Tuning a minibinder against a bacterial globin

The target, a bacterial globin domain-containing protein: MDDRQIKLVQDSWAHVTPLGVKFTREFYNLLFEEHPEVEQLFPDSMVLQEKLLFKMINSAVSCLPSEEVFVRMMSRLGDRHRDFGLSSVHYSFFLHCLMASMKDALADEWTGELESAWREVFKGMSLGMLTAGS

The starting design, a 78-residue minibinder: DDDDDDDEDEELLDRMAAELKAKYKVPDSEQFDRAIAAVRHIIKNGSDTVSPDDLENLFYLVFGVFIIIIIEALLDND

Predicted structure:
């Protein structure tokens, strides 16, 4: 990712952060709307899941300027998730839900350039995690 | 009141961990337990900032849960 894309991601996320867990609640609502079959597989209470997902995204966005830390973390995560049988389809599904949630939250501030910037973040994550064991 | 939120989150974390272990065969229980411990630490600190090690464990837990559940759902649709 280049510095412009990092700035776009960080600026857009800063507009979302005042929503707090309301944002990640919408993420899960959209997921369950599109895929009602997965709702019963999640824990009975989603309160913690909403908080943890928000904190994860917030922290990941903060790490983007520190490329060495980000790349090292992604590689180690790939090793740790190897037994789950991860594929690009799984990461693309997460990205789809995230993009839909960001688009709803940002409304008319959502642009094709911003979508491309968020896709580059997720591509870096997916490639790091999928190639760690090859 | 406000202090009780952290205790409720820790109880929810323990229940989530137990549900996931009971419902899914976690491949590496030691890794999973370390991730739970790191997330408990994050909850108790209450900070918006997260260390790289804590972030790695947070991501492992949240993303791992998401991926396990999606894999199970896709396999059931076969």
């Amino acid at each position: 990712m280049d510095d412009r894309q990092i700035k776009l991601v960080q600026d857009s996320w800063a507009h979302v952060t005042p929503l707090g867990v309301k944002f990640t609640r919408e993420f899960y609502n959209l997921l369950f709307e599109e895929h009602p079959e997965v709702e019963q597989l999640f824990p009975d209470s989603m309160v913690l899941q909403e908080k943890l997902l928000f904190k994860m995204i917030n922290s990941a966005v903060s790490c983007l300027p520190s490329e060495e830390v980000f790349v090292r973390m992604m590689s180690r995560l790939g090793d740790r998730h190897r037994d789950f049988g991860l594929s690009s389809v799984h990461y693309s599904f997460f990205l789809h839900c995230l993009m839909a949630s960001m688009k709803d939250a940002l409304a008319d501030e959502w642009t094709g350039e911003l979508e491309s910037a968020w896709r580059e973040v997720f591509k870096g994550m997916s490639l790091g995690m999928l190639t760690a064991g090859s | 009141d406000d202090d009780d939120d952290d205790d409720e989150d820790e109880e929810l974390l323990d229940r989530m961990a137990a549900e996931l272990k009971a419902k899914y065969k976690v491949p590496d229980s030691e890794q999973f337990d370390r991730a739970i411990a790191a997330v408990r630490h994050i909850i108790k600190n209450g900070s918006d900032t997260v260390s790289p090690d804590d972030l790695e464990n947070l991501f492992y837990l949240v993303f791992g849960v998401f991926i396990i559940i999606i894999i199970e759902a896709l396999l059931d649709n076969d």

The site is mostly helical. It mixes hydrophobic target residues, including F27, L52, M56, L77 and F94, with polar ones such as Q49, K55, R80 and H90. The binder has three helices, and the third makes most of the contacts. All structures and outcomes here are computed, not measured. Each mutant changes the binder and is compared with the baseline, the best design so far.

1. Would you expect L74F/D76Q to destabilise the complex? No, predicted stability stays about the same, and the baseline stands. Neither position, late in helix 3, starts with a steady contact. F74 reaches the target's V89 and H90 and Q76 grazes its L41, but these additions seem to count for little.

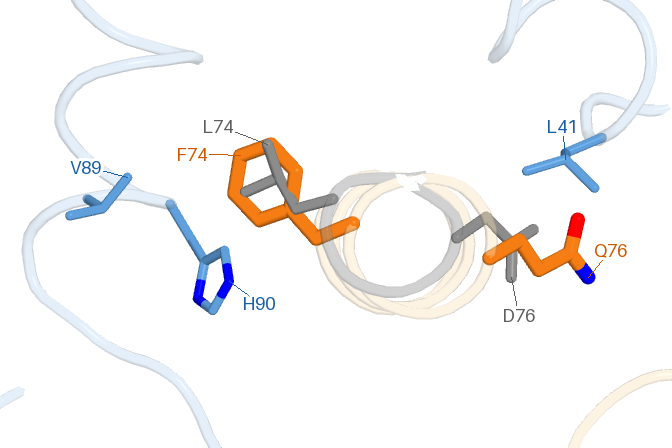
L74F/D76Q near target V89, H90 and L41, with old side chains in gray, new ones in orange and target residues in blue. In every panel, a dashed line is a polar contact in that particular model; the text counts only contacts that most of the models share.

2. True or false: V50M/L58H would impair recognition of the target? True, predicted recognition is far worse, with no reliable pose. Loop residue V50 only brushes the target's S59, while L58 in helix 3 packs against its L52, K55 and M56. Polar histidine probably suits that greasy patch poorly, though M50 may share the blame.

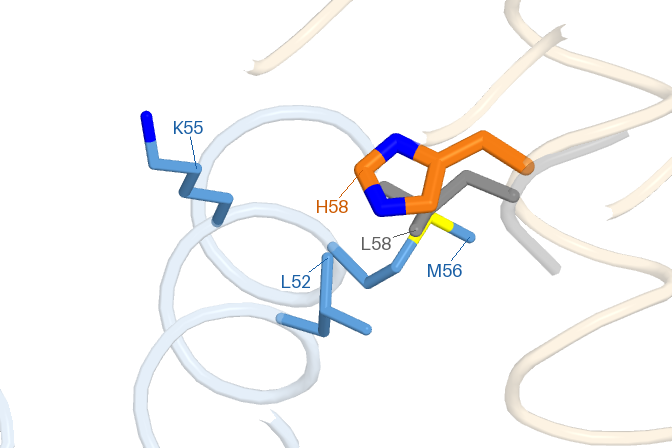
L58H with target L52, K55 and M56.

3. Suppose we introduce F63M/V65N. Is binding predicted to drop? No, it stays about level, and neither mutation is kept. In helix 3, flexible M63 retains the target's Y91 and F94 but trades F122 and M129 for M56. N65 hydrogen-bonds to target Q49, which valine hardly touches. Gains and losses may cancel.

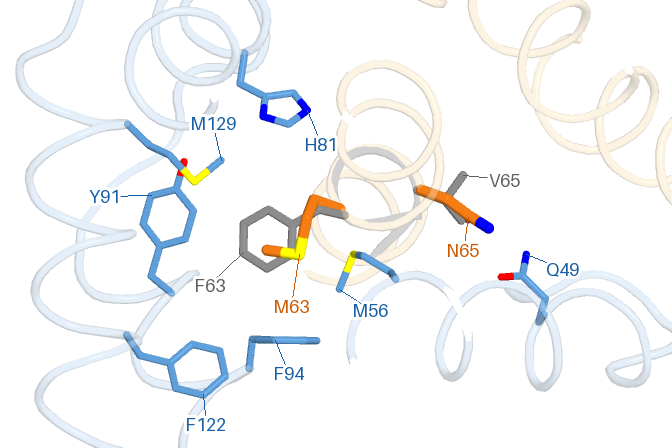
F63M/V65N among target Q49, M56, Y91, F94, F122 and M129.

4. Is L55V/I70L likely to destabilise the complex? No, modelled stability barely moves, so the baseline stays. Both helix 3 swaps preserve hydrophobic character. V55 still meets the target's S59 and M73, and L70 keeps its F93 while adding H90. These positions appear to tolerate modest changes of shape.

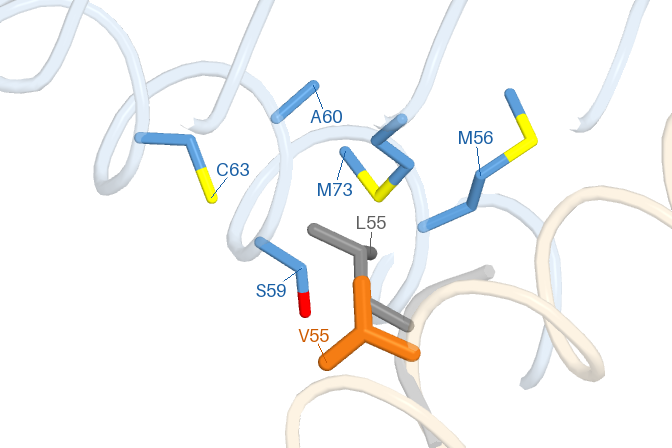
L55V near target M56, S59 and M73.

5. Would V39Y/L58K impair recognition? Yes, it is predicted to be far worse, and no dependable pose emerges. V39 in helix 2 and L58 both rest on the target's L52. A bulky ring could crowd that spot, and lysine brings a positive charge close to target K55. Either might be responsible.

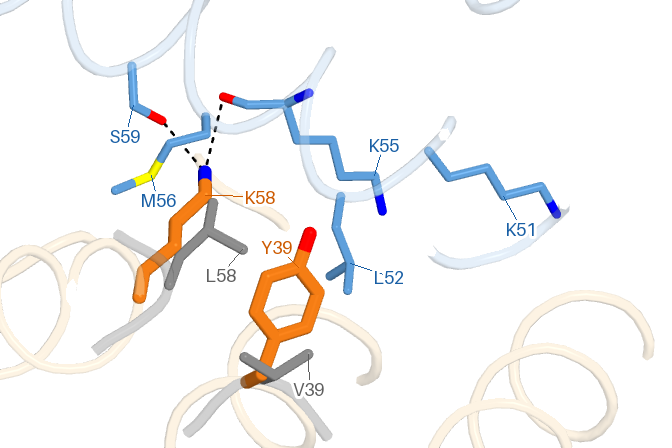
V39Y/L58K around target L52, K55 and M56.

6. With Y60R/A73L, is binding predicted to drop? Yes, it falls. Y60 in helix 3 lies against the target's R80 and H81, with a backbone hydrogen bond to H81. Arginine loses these contacts and sits near R80, where like charges probably repel. Further along, L73 loses alanine's contact with target V38.

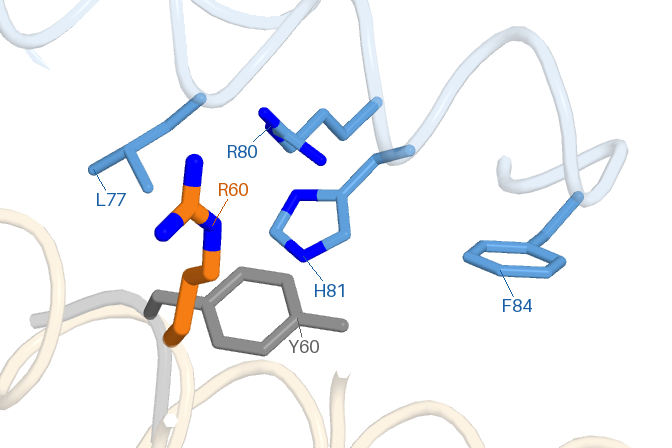
Y60R with target R80, H81 and F84.

7. Would you expect F59M/F63L to destabilise the complex? No, it is likely stabilised, and this mutant becomes the baseline. In helix 3, M59 keeps the target's M56 and L77 and exchanges M125 for M74. L63 keeps Y91 and F94, trading F122 and M129 for M56. Slimmer hydrophobic side chains may settle in more easily than two rigid rings, though the individual contributions are unresolved.

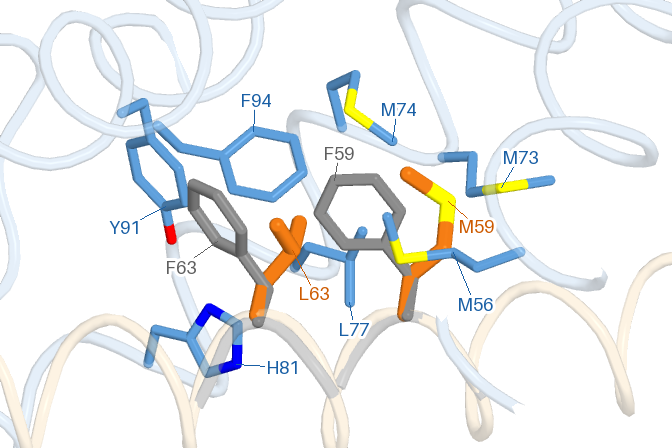
F59M/F63L among target M56, M74, L77, Y91 and F94.

8. Is it true that V39M/G64L would impair recognition? Yes, the prediction is far worse, with no trustworthy pose. Methionine lengthens the side chain facing the target's L52. Leucine adds bulk in helix 3, where G64 just skims the target's H81 and F84. Crowding at either spot is plausible.

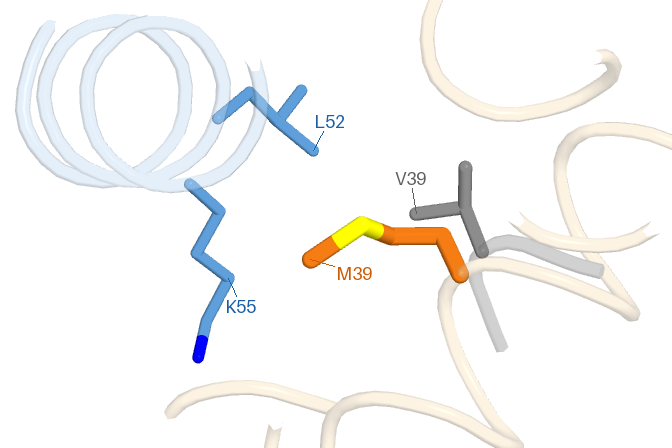
V39M beside target L52 and K55.

9. Assume we make Q31N/A73Y. Is binding predicted to drop? No, it holds roughly steady, and the baseline is unchanged. In helix 2, the shorter amide of N31 retains the hydrogen bond to target R80 and adds a backbone one. Y73 touches target E37 as well as V38. The extra contacts bring no clear benefit.

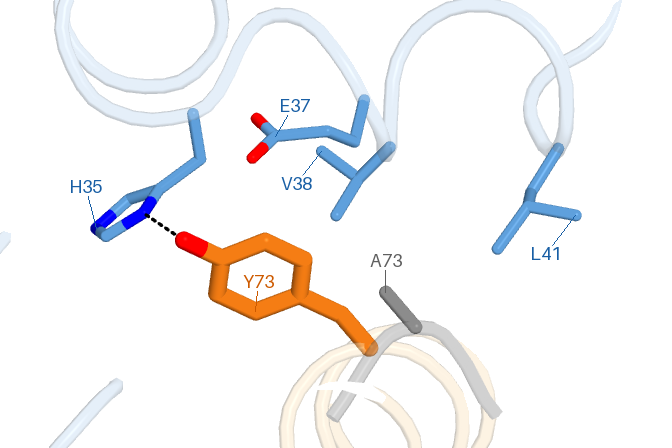
A73Y near target E37 and V38.

10. Should we expect N57H/L63F to destabilise the complex? Yes, it is likely destabilised. N57 in helix 3 hydrogen-bonds to the target's R80, which histidine scarcely reaches. The restored F63 keeps target M56 and F94 but swaps Y91 for M125. The result fits a preference for a slimmer residue at 63, but the lost bond could also explain it.

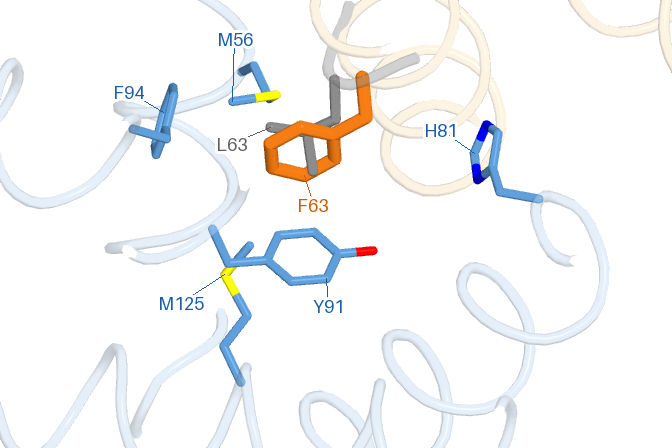
L63F with target M56, Y91, F94 and M125.

11. True or false: I43M/F66Y would impair recognition? True, predicted recognition suffers. M43 in helix 2 packs more fully on the target's L48. In helix 3, however, F66 nestles among target F27, L31, F93 and F94, whereas Y66 leaves them for F42 and a hydrogen bond to Q49. That hydrophobic pocket probably disfavors a hydroxyl.

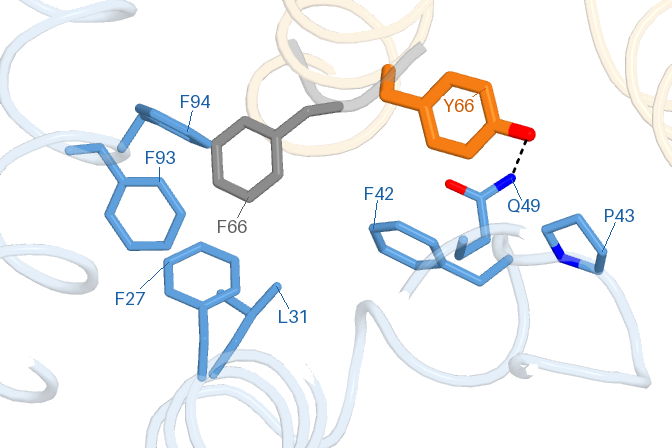
F66Y with target F27, L31, F42, Q49, F93 and F94.

12. If I69R/I71T is introduced, is binding predicted to drop? No, it is predicted to rise, giving a new baseline. In helix 3, R69 preserves isoleucine's packing on the target's L41 and F42 and adds a hydrogen bond to the L41 backbone. T71 replaces packing on target H90 with a hydrogen bond. Both spots seem to accommodate polar groups that find a partner.

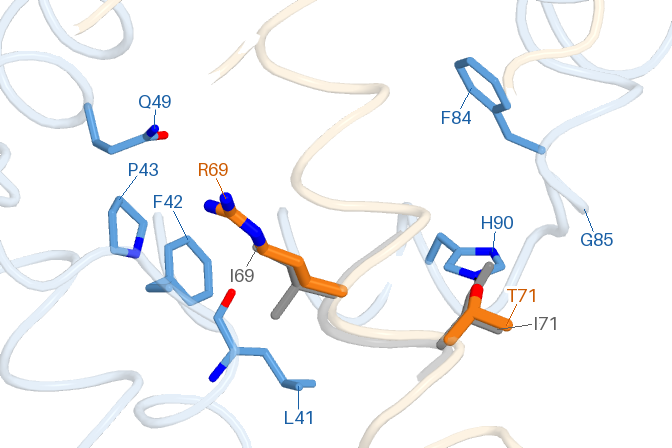
I69R/I71T near target L41, F42 and H90.

13. Would you expect K23V/I42E to destabilise the complex? Yes, modelled stability falls. V23 in helix 1 loses a faint contact with target L41. In helix 2, E42 replaces packing on target K55 with a salt bridge and a backbone hydrogen bond. The binder's D9 also stops packing on target K51, and its Q31 loses the bond to R80. The new charge pair apparently cannot cover the losses.

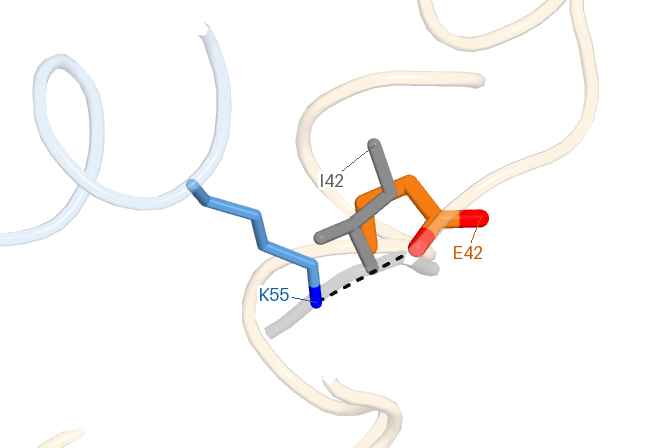
I42E beside target K55.

14. Would V50W/L74F impair recognition? Yes, it is predicted to weaken. W50 adds target S59 to the loop's contact with K55, but the binder's S47 and D48 lose backbone hydrogen bonds. L74 by now touches target H35, E37, V38 and F93, and phenylalanine keeps only F93. L74F looks harmless in mutant 1, so W50 or the changed surroundings may be responsible.

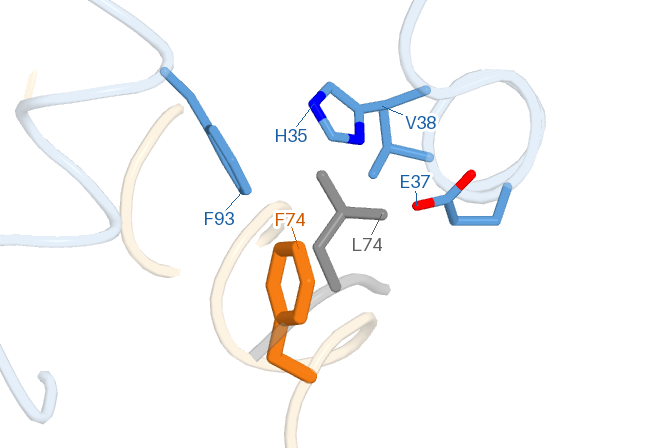
L74F with target H35, E37, V38 and F93.

15. Suppose we make L58D/L75F. Is binding predicted to drop? Yes, sharply, and the pose becomes uncertain. Aspartate puts a short, charged side chain where leucine covers the target's L52, K55 and M56. F75 enlarges a helix 3 residue that touches target V89 and H90. Position 58 is the likelier culprit, given mutants 2 and 5.

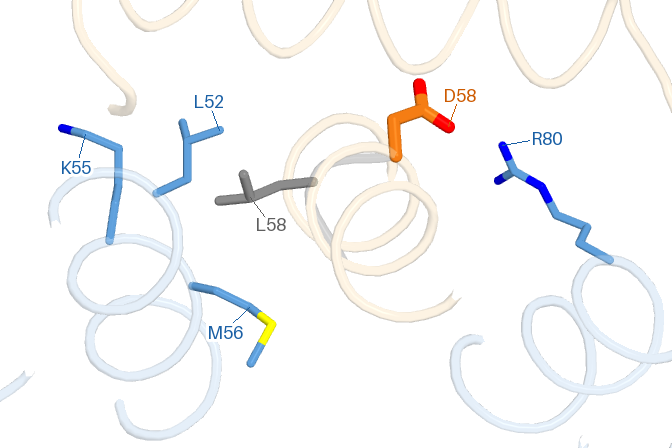
L58D, overlaid on the baseline's pose, with target L52, K55, M56 and R80.

16. Is F66Y/R69A likely to destabilise the complex? Yes, predicted stability declines. Y66 again abandons the target's F27, F93 and F94, bonding to Q49 and lying against L41, F42 and P43. Small A69 gives up arginine's hydrogen bond and most of its packing. Both plausibly hurt.

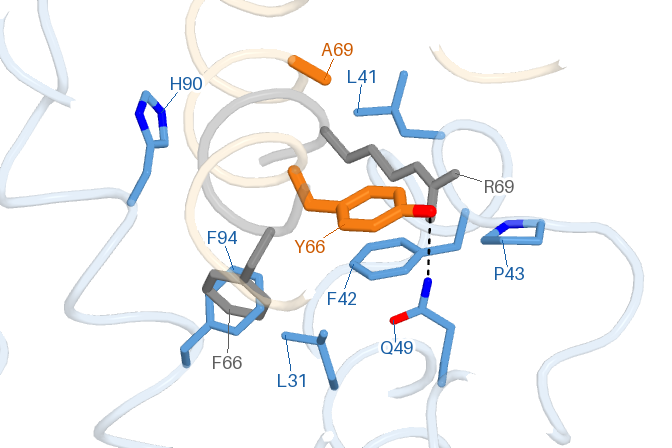
F66Y/R69A near target L41, F42, P43, Q49 and F94.

17. Is it true that S47E/V65N would impair recognition? No, predicted recognition improves, and both mutations are kept. Loop residue E47 retains serine's backbone hydrogen bond to target K55, with no salt bridge evident. N65 bonds to target Q49, where valine has no steady contact. Elsewhere, the binder's L20 and V26 gain target F84 and its Q31 bonds to D83, while T71 loses its bond to H90. V65N brings no net gain in mutant 3, so the benefit may depend on context or on these wider shifts.

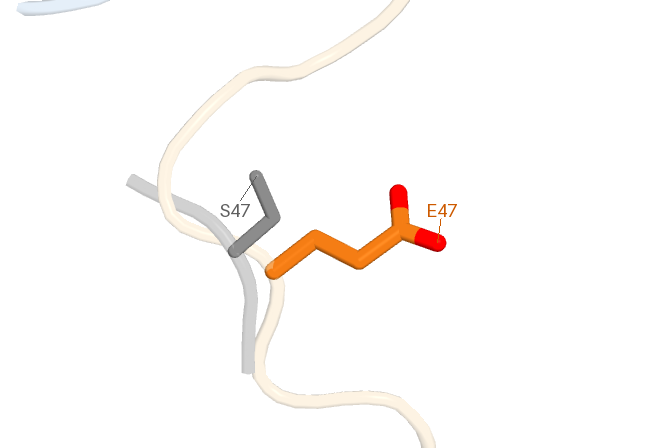
S47E, with no target residue close enough to be drawn.

The best design combines S47E, F59M, F63L, V65N, I69R and I71T. It is predicted to bind far better than the start, with a confidently modelled interface.

Its sequence: DDDDDDDEDEELLDRMAAELKAKYKVPDSEQFDRAIAAVRHIIKNGEDTVSPDDLENLMYLVLGNFIIRITEALLDND

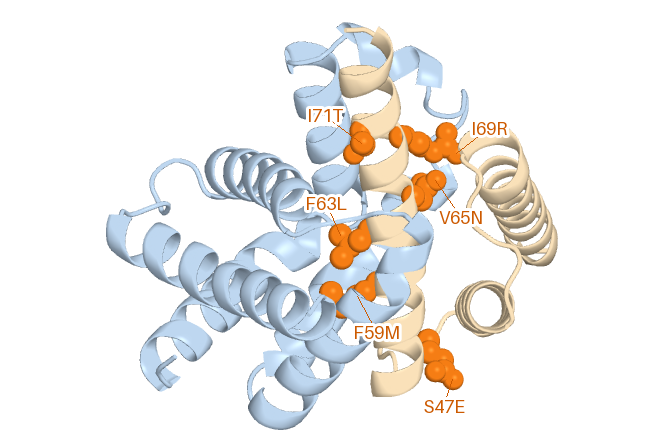
The final complex, with the target pale blue, the binder pale orange and side chains that differ from the start as orange spheres.

So what does this target want? Mutations always come in pairs, so each preference is an inference. The predictions favor a hydrophobic face on binder helix 3: leucine at 58 against the target's L52 and M56, slim M59 and L63 reaching its L77 and F94, and phenylalanine at 66 among its F27, F93 and F94. Around that core, they favor keeping Y60 against the target's R80 and H81, and polar side chains with partners: Q31 and N57 with target R80, N65 with Q49, and R69 with the L41 backbone.

They disfavor polar or charged residues at binder position 58, a hydroxyl at 66 and a positive charge at 60. Extra bulk at 39, and possibly at 50 and 64, also looks risky. A new hydrogen bond or salt bridge appears most useful when the existing packing survives alongside it.